A phenylalanine lies at the heart of the site examined here, on a tetratricopeptide repeat protein from Cytophagales. Tyrosines and aliphatic side chains surround it on the neighbouring helices, with charged and polar residues at the margins. The binder was a 64-residue minibinder, and each variant was made from the running best and compared with it. All structures and effects on binding described here were predicted by computation, not measured.

The target sequence, which may be one domain of the protein, was: MQEERLKILLQYLEEEPDEPFNIYGVAMEYLNSNPGKALFYLEQLLNEHPDYVPTYYHAAALYFEMEQFERAKEVYKKGIEIAHQKQNNRAYDELKRAYRMFLDEIE

The starting binder was: RLSREELEELLRRALEFMRRLFASYSSSGGGGSDDDDAPDFDEFFAFFFDFFDAIIEELAKAEQ

A model of the two together, with the target as the first chain:
């Protein structure tokens, strides 16, 4: 099941490689099974689509799980900044909440 | 009973619909403070994968 979903998501990514939702979907598919590959695709989003806000939530959480706390902090803060600039109040609130939880966890 | 090709088209249409819904959900500035029931990023994507899996399961049955 997960393998079949991955195949289809990779096909969509091949058809529209510049669509951030397609990159994001592949990253989410790898998130539990191969965190290294998930990070690869999330970092592609950070570099090529820095205005794609959901990236920051998941990339920061993954860096935290990998115990890369300074990188996680940087990514959370950048995501909050981007969400604010885009006036995306829902994403802004969600990222701030996640960032607060992250800070509490590392203290 | 849908053919494999029809199920694959349905899956593509479902993906496009979810992409638009997710974009609309994440870009809404006007109602953000009042909507505590809205799913967060993790919840939305879990729903998306469950929906996607349901269609994939129908595709597997179509091979029989």
């Amino acid at each position: 099941m997960q393998e079949e979903r991955l195949k289809i998501l990779l096909q969509y990514l091949e058809e529209e490689p510049d669509e951030p939702f397609n990159i994001y979907g592949v990253a989410m598919e790898y998130l539990n099974s191969n965190p290294g590959k998930a990070l690869f695709y999330l970092e592609q989003l950070l570099n090529e689509h820095p205005d794609y806000v959901p990236t920051y939530y998941h990339a920061a959480a993954l860096y935290f799980e990998m115990e890369q706390f300074e990188r996680a902090k940087e990514v959370y803060k950048k995501g909050i900044e981007i969400a604010h600039q885009k006036q995306n109040n829902r994403a802004y609130d969600e990222l701030k909440r996640a960032y607060r939880m992250f800070l509490d966890e590392i203290e | 009973r849908l053919s494999r090709e029809e199920l694959e088209e349905l899956l593509r249409r479902a993906l496009e619909f979810m992409r638009r819904l997710f974009a609309s959900y994440s870009s809404s500035g006007g109602g953000g403070s009042d909507d505590d029931d809205a799913p967060d990023f993790d919840e939305f994507f879990a729903f998306f994968f469950d929906f996607f899996d349901a269609i994939i399961e129908e595709l597997a049955k179509a091979e029989q």

In the starting model, the binder's first helix laid L11, L15 and F22 across a surface that included target I8, Y12, F21 and Y24. Its third helix added F41, F45, F48, F49 and F52, while binder R12, R19, D35 and D53 formed salt bridges.

The first variant, D40E with D42S, ranked about level with the start and was not kept. In the binder's loop, E40 gained a salt bridge to target R97 but remained close to the like charge of target E94. S42 exchanged a hydrogen bond to target Y57 for bonds to E94. These polar rearrangements brought no net benefit.

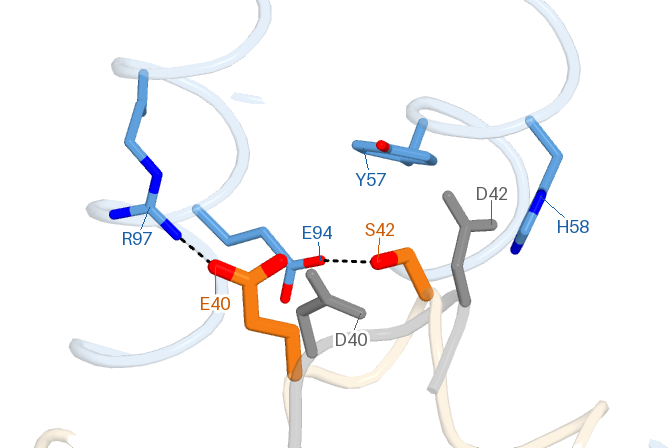
D40E and D42S are shown with target Y57, H58, E94 and R97, with old side chains in gray, new ones in orange and target residues in blue. Throughout, dashed lines are the polar contacts of just the one model drawn; the discussion ignores those that don't recur across predictions.

The combination of A38R, F52Y and E57Q ranked worse and yielded no reliable binding pose. Binder A38 had only grazed target R90, and E57 had no stable partner, but F52 had rested on target R5, I8, L9 and Y12. A hydroxyl on that largely apolar patch, or a new positive charge near R90, may have been unfavourable.

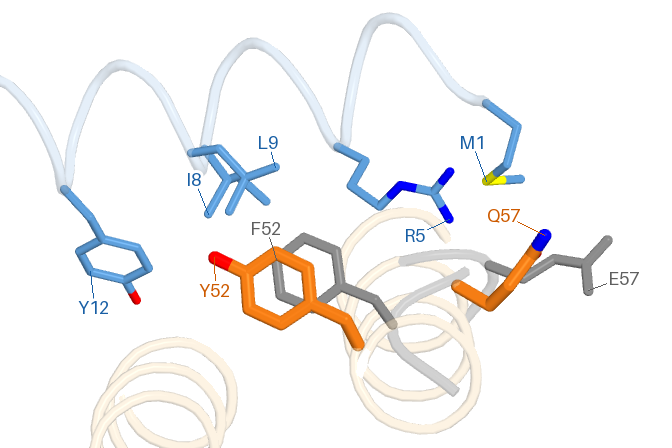
F52Y and E57Q are shown with target M1, R5, I8, L9 and Y12.

D35E with F45Q was less likely to bind, by the model, which again could not place the binder with confidence. Binder D35 had paired with target R90, and F45 had covered target F21, Y24, G25 and M28. Since glutamate preserved the charge at position 35, the polar amide on a hydrophobic surface was the likelier cause.

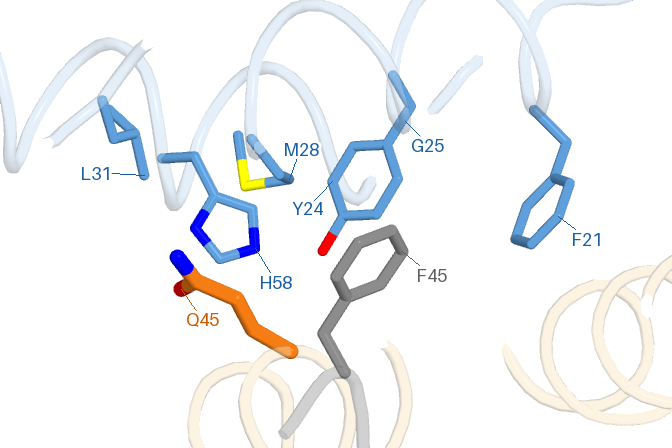
F45Q is shown with target F21, Y24, G25, M28, L31 and H58.

L15F was predicted to strengthen binding greatly, and it became the running best. The leucine, on the first helix, had touched target Y12 and F21; the phenylalanine retained both and also reached L9 and N22. The broader ring probably filled the space among these residues more completely. Elsewhere, binder R19 lost its salt bridge to target E19 and gained a hydrogen bond to N22, and binder D42 bonded to target H58. As the only mutation, L15F could be credited with the gain.

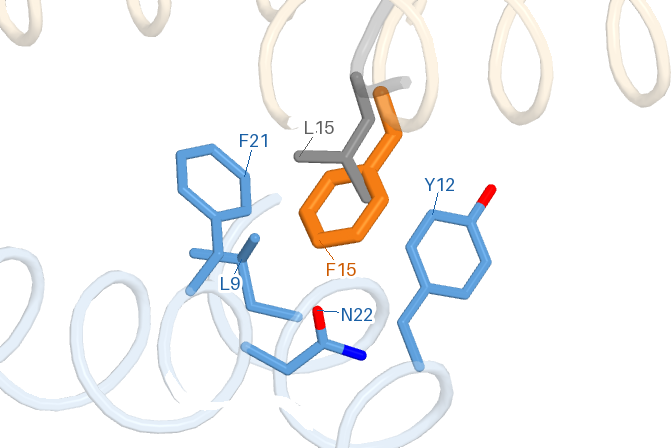
L15F is shown with target L9, Y12, F21 and N22.

A variant carrying Y25F, F48Q and D53N ranked far worse. Although binder F25 settled against target R90, Q48 gave up the phenylalanine's contact with target F21, and N53 offered target R5 only a hydrogen bond in place of a salt bridge. Both losses on the third helix were plausible causes, and their shares could not be separated.

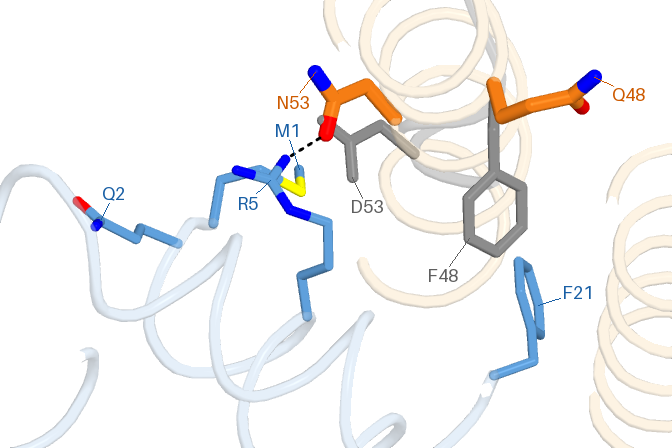
F48Q and D53N are shown with target M1, Q2, R5 and F21.

Together, F49Y and F52W were predicted to weaken binding sharply. Binder F49 had spanned target R5, L9, M28 and E29, whereas the tyrosine touched only R5. The tryptophan added target L9 to the contacts of position 52, but binder F48 came away from target F21. The enlarged side chains may have prevented the third helix from seating closely.

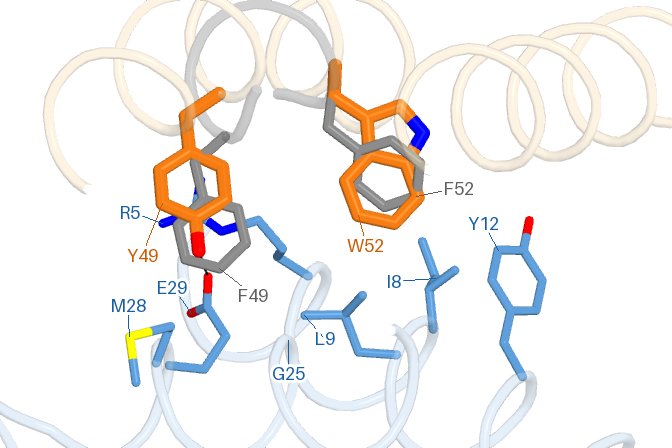
F49Y and F52W are shown with target R5, I8, L9, Y12, G25, M28 and E29.

Y25L with F52L ranked better and was carried forward. Position 25 stayed peripheral, brushing target N88 instead of R90. Binder L52 kept target R5 but lost I8 and Y12, so its own contacts did not explain the gain. Elsewhere, binder F22 gained contact with target Y52, binder F41 with target V53, and the backbone of binder A38 bonded to target R90. Smaller side chains may have let the helices settle differently, though neither mutation was tested alone.

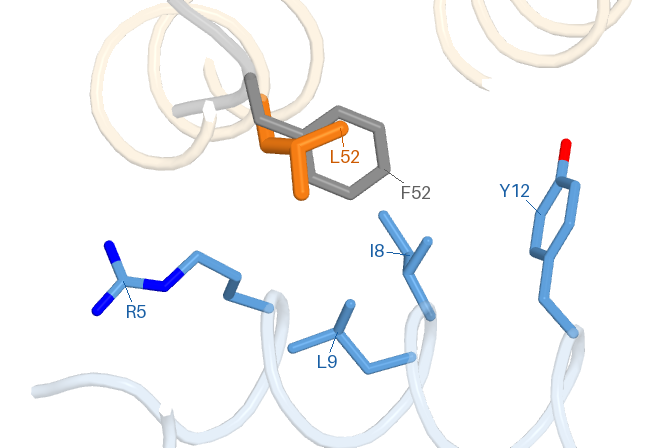
F52L is shown with target R5, I8, L9 and Y12.

A38I left the predicted binding essentially unchanged and was not retained. This loop residue held target R90 through a backbone hydrogen bond, which isoleucine made just as alanine had.

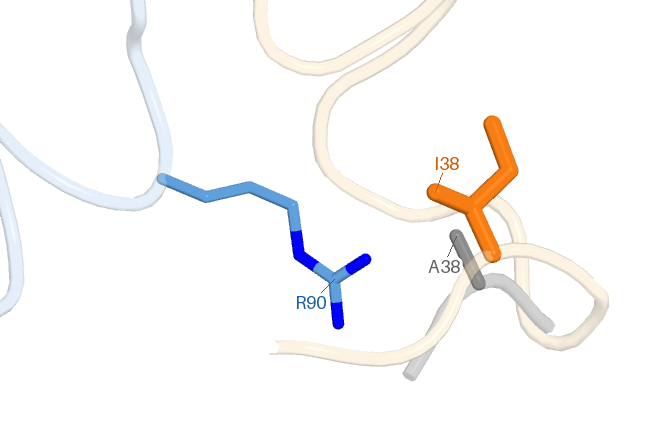
A38I is shown with target R90.

With F15I and S26F, the binder was much less likely to bind, by the model. The isoleucine touched only target Y12, abandoning the L9 and F21 that the ring had reached. Binder F26 kept its backbone bond to target N88 but lay against R90 instead of P54. The loss at position 15 agreed with the earlier benefit of a ring there, although the added bulk at position 26 may also have contributed.

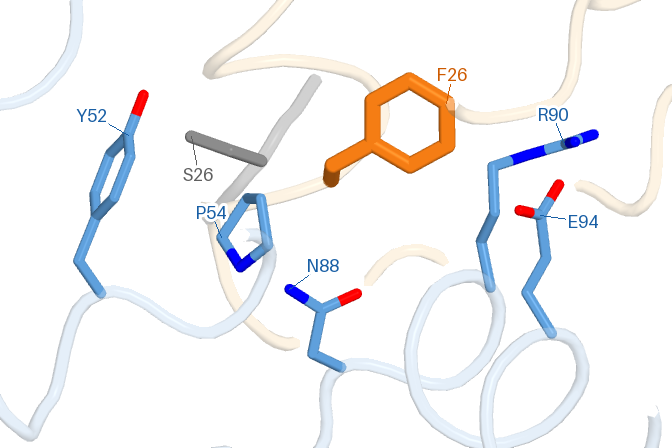
S26F is shown with target Y52, P54, N88, R90 and E94.

R19K, S27N and S28G together made no appreciable difference to the ranking, and the running best stood. Binder K19 lay on target E19 and F21, as arginine had, and added a salt bridge to E16. N27 gained a hydrogen bond to target K86, while G28 remained marginal. Such polar bonds probably gained little because they competed with water.

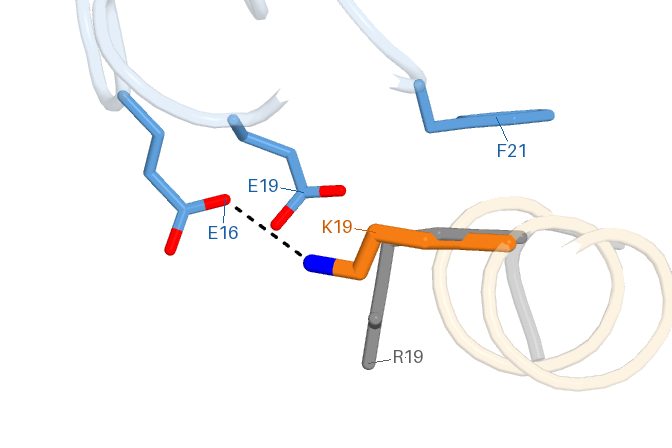
R19K is shown with target E16, E19 and F21.

The pair F15Y and G29E was about as likely to bind as the running best, by the model, and was set aside. The tyrosine preserved contact with target Y12 and F21, lost L9 and formed a hydrogen bond to N22. Binder E29 merely skimmed target K86 and Q87. Position 15 thus appeared to accept either ring, perhaps because N22 gave the hydroxyl a partner.

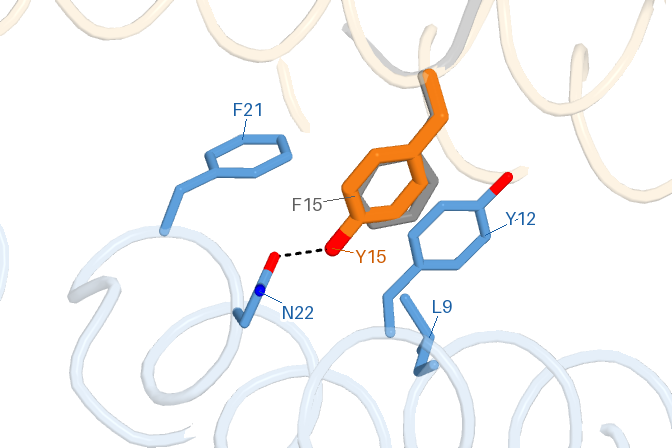
F15Y is shown with target L9, Y12, F21 and N22.

Combining R19Y, F45V and L52Y ranked far worse, and no dependable pose emerged. The mutations removed a positive charge beside target E19, shortened the side chain covering target F21, Y24, G25 and M28, and placed tyrosine at binder position 52 again. Any of them could have been responsible; valine, in particular, has little reach and is a poor helix former.

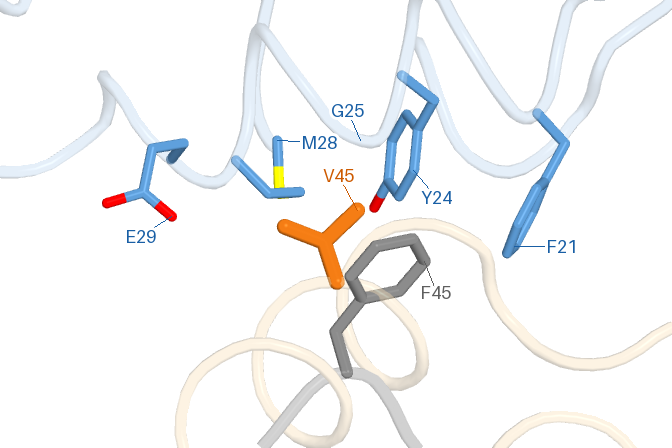
F45V is shown with target F21, Y24, G25, M28 and E29, with the variant laid onto the earlier design's pose.

R1S with G29E had no clear effect on predicted binding and was not adopted. Neither residue at the binder's N-terminus made lasting contact. As before, binder E29 only brushed target K86 and Q87, where glycine had brushed N88 and R90.

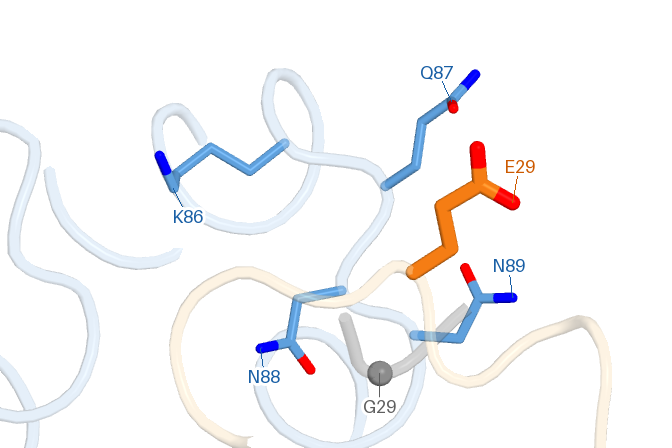
G29E is shown with target K86, Q87, N88 and N89.

A large weakening of binding was predicted for F22L with F49V. Binder L22 still touched target F21, Y24 and P54 but no longer reached Y52. V49 retained only target R5, losing L9, M28 and E29, and binder F45 lost target F21. The smaller side chains probably left hydrophobic surface uncovered beneath both helices.

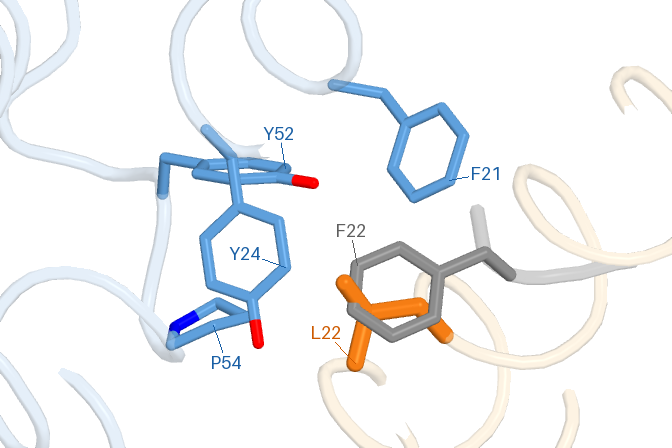
F22L is shown with target F21, Y24, Y52 and P54.

F22L paired with G30A also ranked worse, though less severely. The leucine again fell short of target Y52, and binder F45 again lost target F21. A30 gave up only the glycine's slight contacts with target Q87, N88 and N89. The recurring pattern suggested that position 22 needed its ring and that F49V had deepened the previous loss.

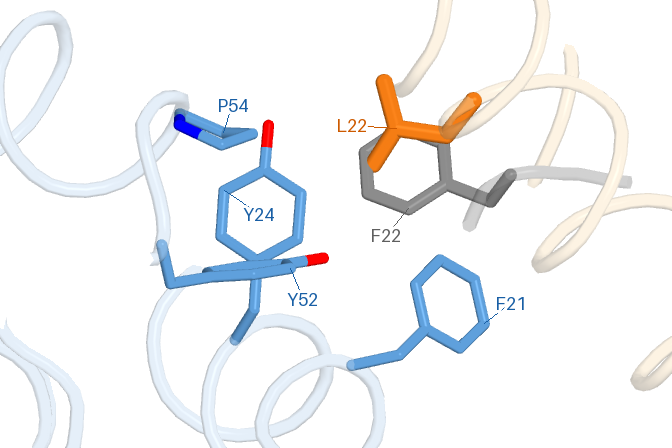
F22L is shown with target F21, Y24, Y52 and P54.

S26A, D40S and F45M together were predicted to strengthen binding, and this variant became the running best. Binder A26 kept the serine's contact with target P54 and its backbone bond to N88. S40 removed a negative charge from beside target E94. M45 lay on target Y24 and M28 but no longer on F21 or G25, while binder F48 and L52 both gained target L9. Relief of repulsion may have helped, as may a flexible hydrophobic side chain that let the third helix adjust, but no mutation was isolated.

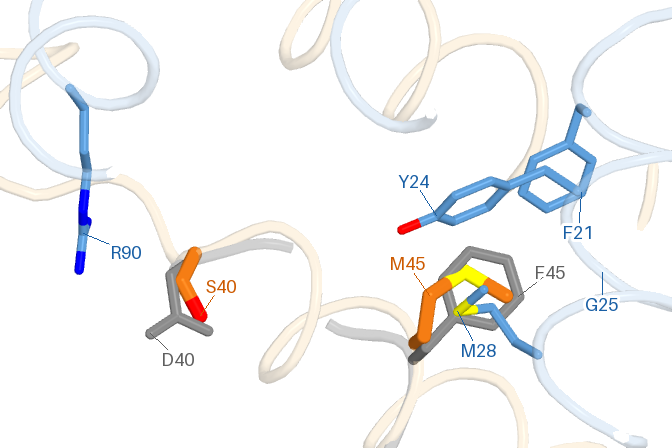
F45M and D40S are shown with target F21, Y24, G25, M28 and R90.

That variant was the best overall. It carried L15F, Y25L, S26A, D40S, F45M and F52L, ranked far better than the start and had a confidently predicted interface.

Its sequence was: RLSREELEELLRRAFEFMRRLFASLASSGGGGSDDDDAPSFDEFMAFFFDFLDAIIEELAKAEQ

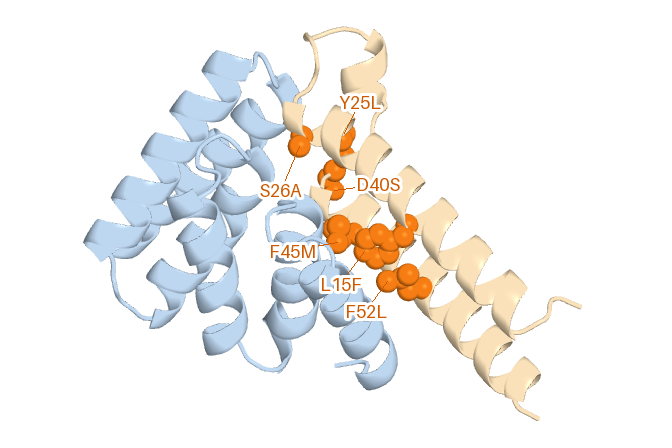
The final complex is shown with the target in pale blue, the binder in pale orange and the side chains that differ from the start as orange spheres.

The predictions favoured close hydrophobic coverage of target F21 and its surroundings. The clearest preference was for an aromatic ring at binder position 15, against target L9, Y12 and F21. They also favoured phenylalanine at position 22, reaching target Y52, and at position 49, spanning target R5, L9, M28 and E29. Keeping binder F48 on target F21 and binder D53 paired with target R5 was supported only jointly.

On evidence from combined mutations, position 45 suited a long hydrophobic side chain such as methionine or phenylalanine, and position 52 suited leucine. Small residues at 26 and an uncharged one at 40 accompanied a gain. The substitutions to avoid, by the same evidence, were isoleucine at 15, leucine at 22, glutamine or valine at 45, tyrosine or valine at 49, and tyrosine or tryptophan at 52. Additional polar bonds at the margins brought no clear predicted benefit.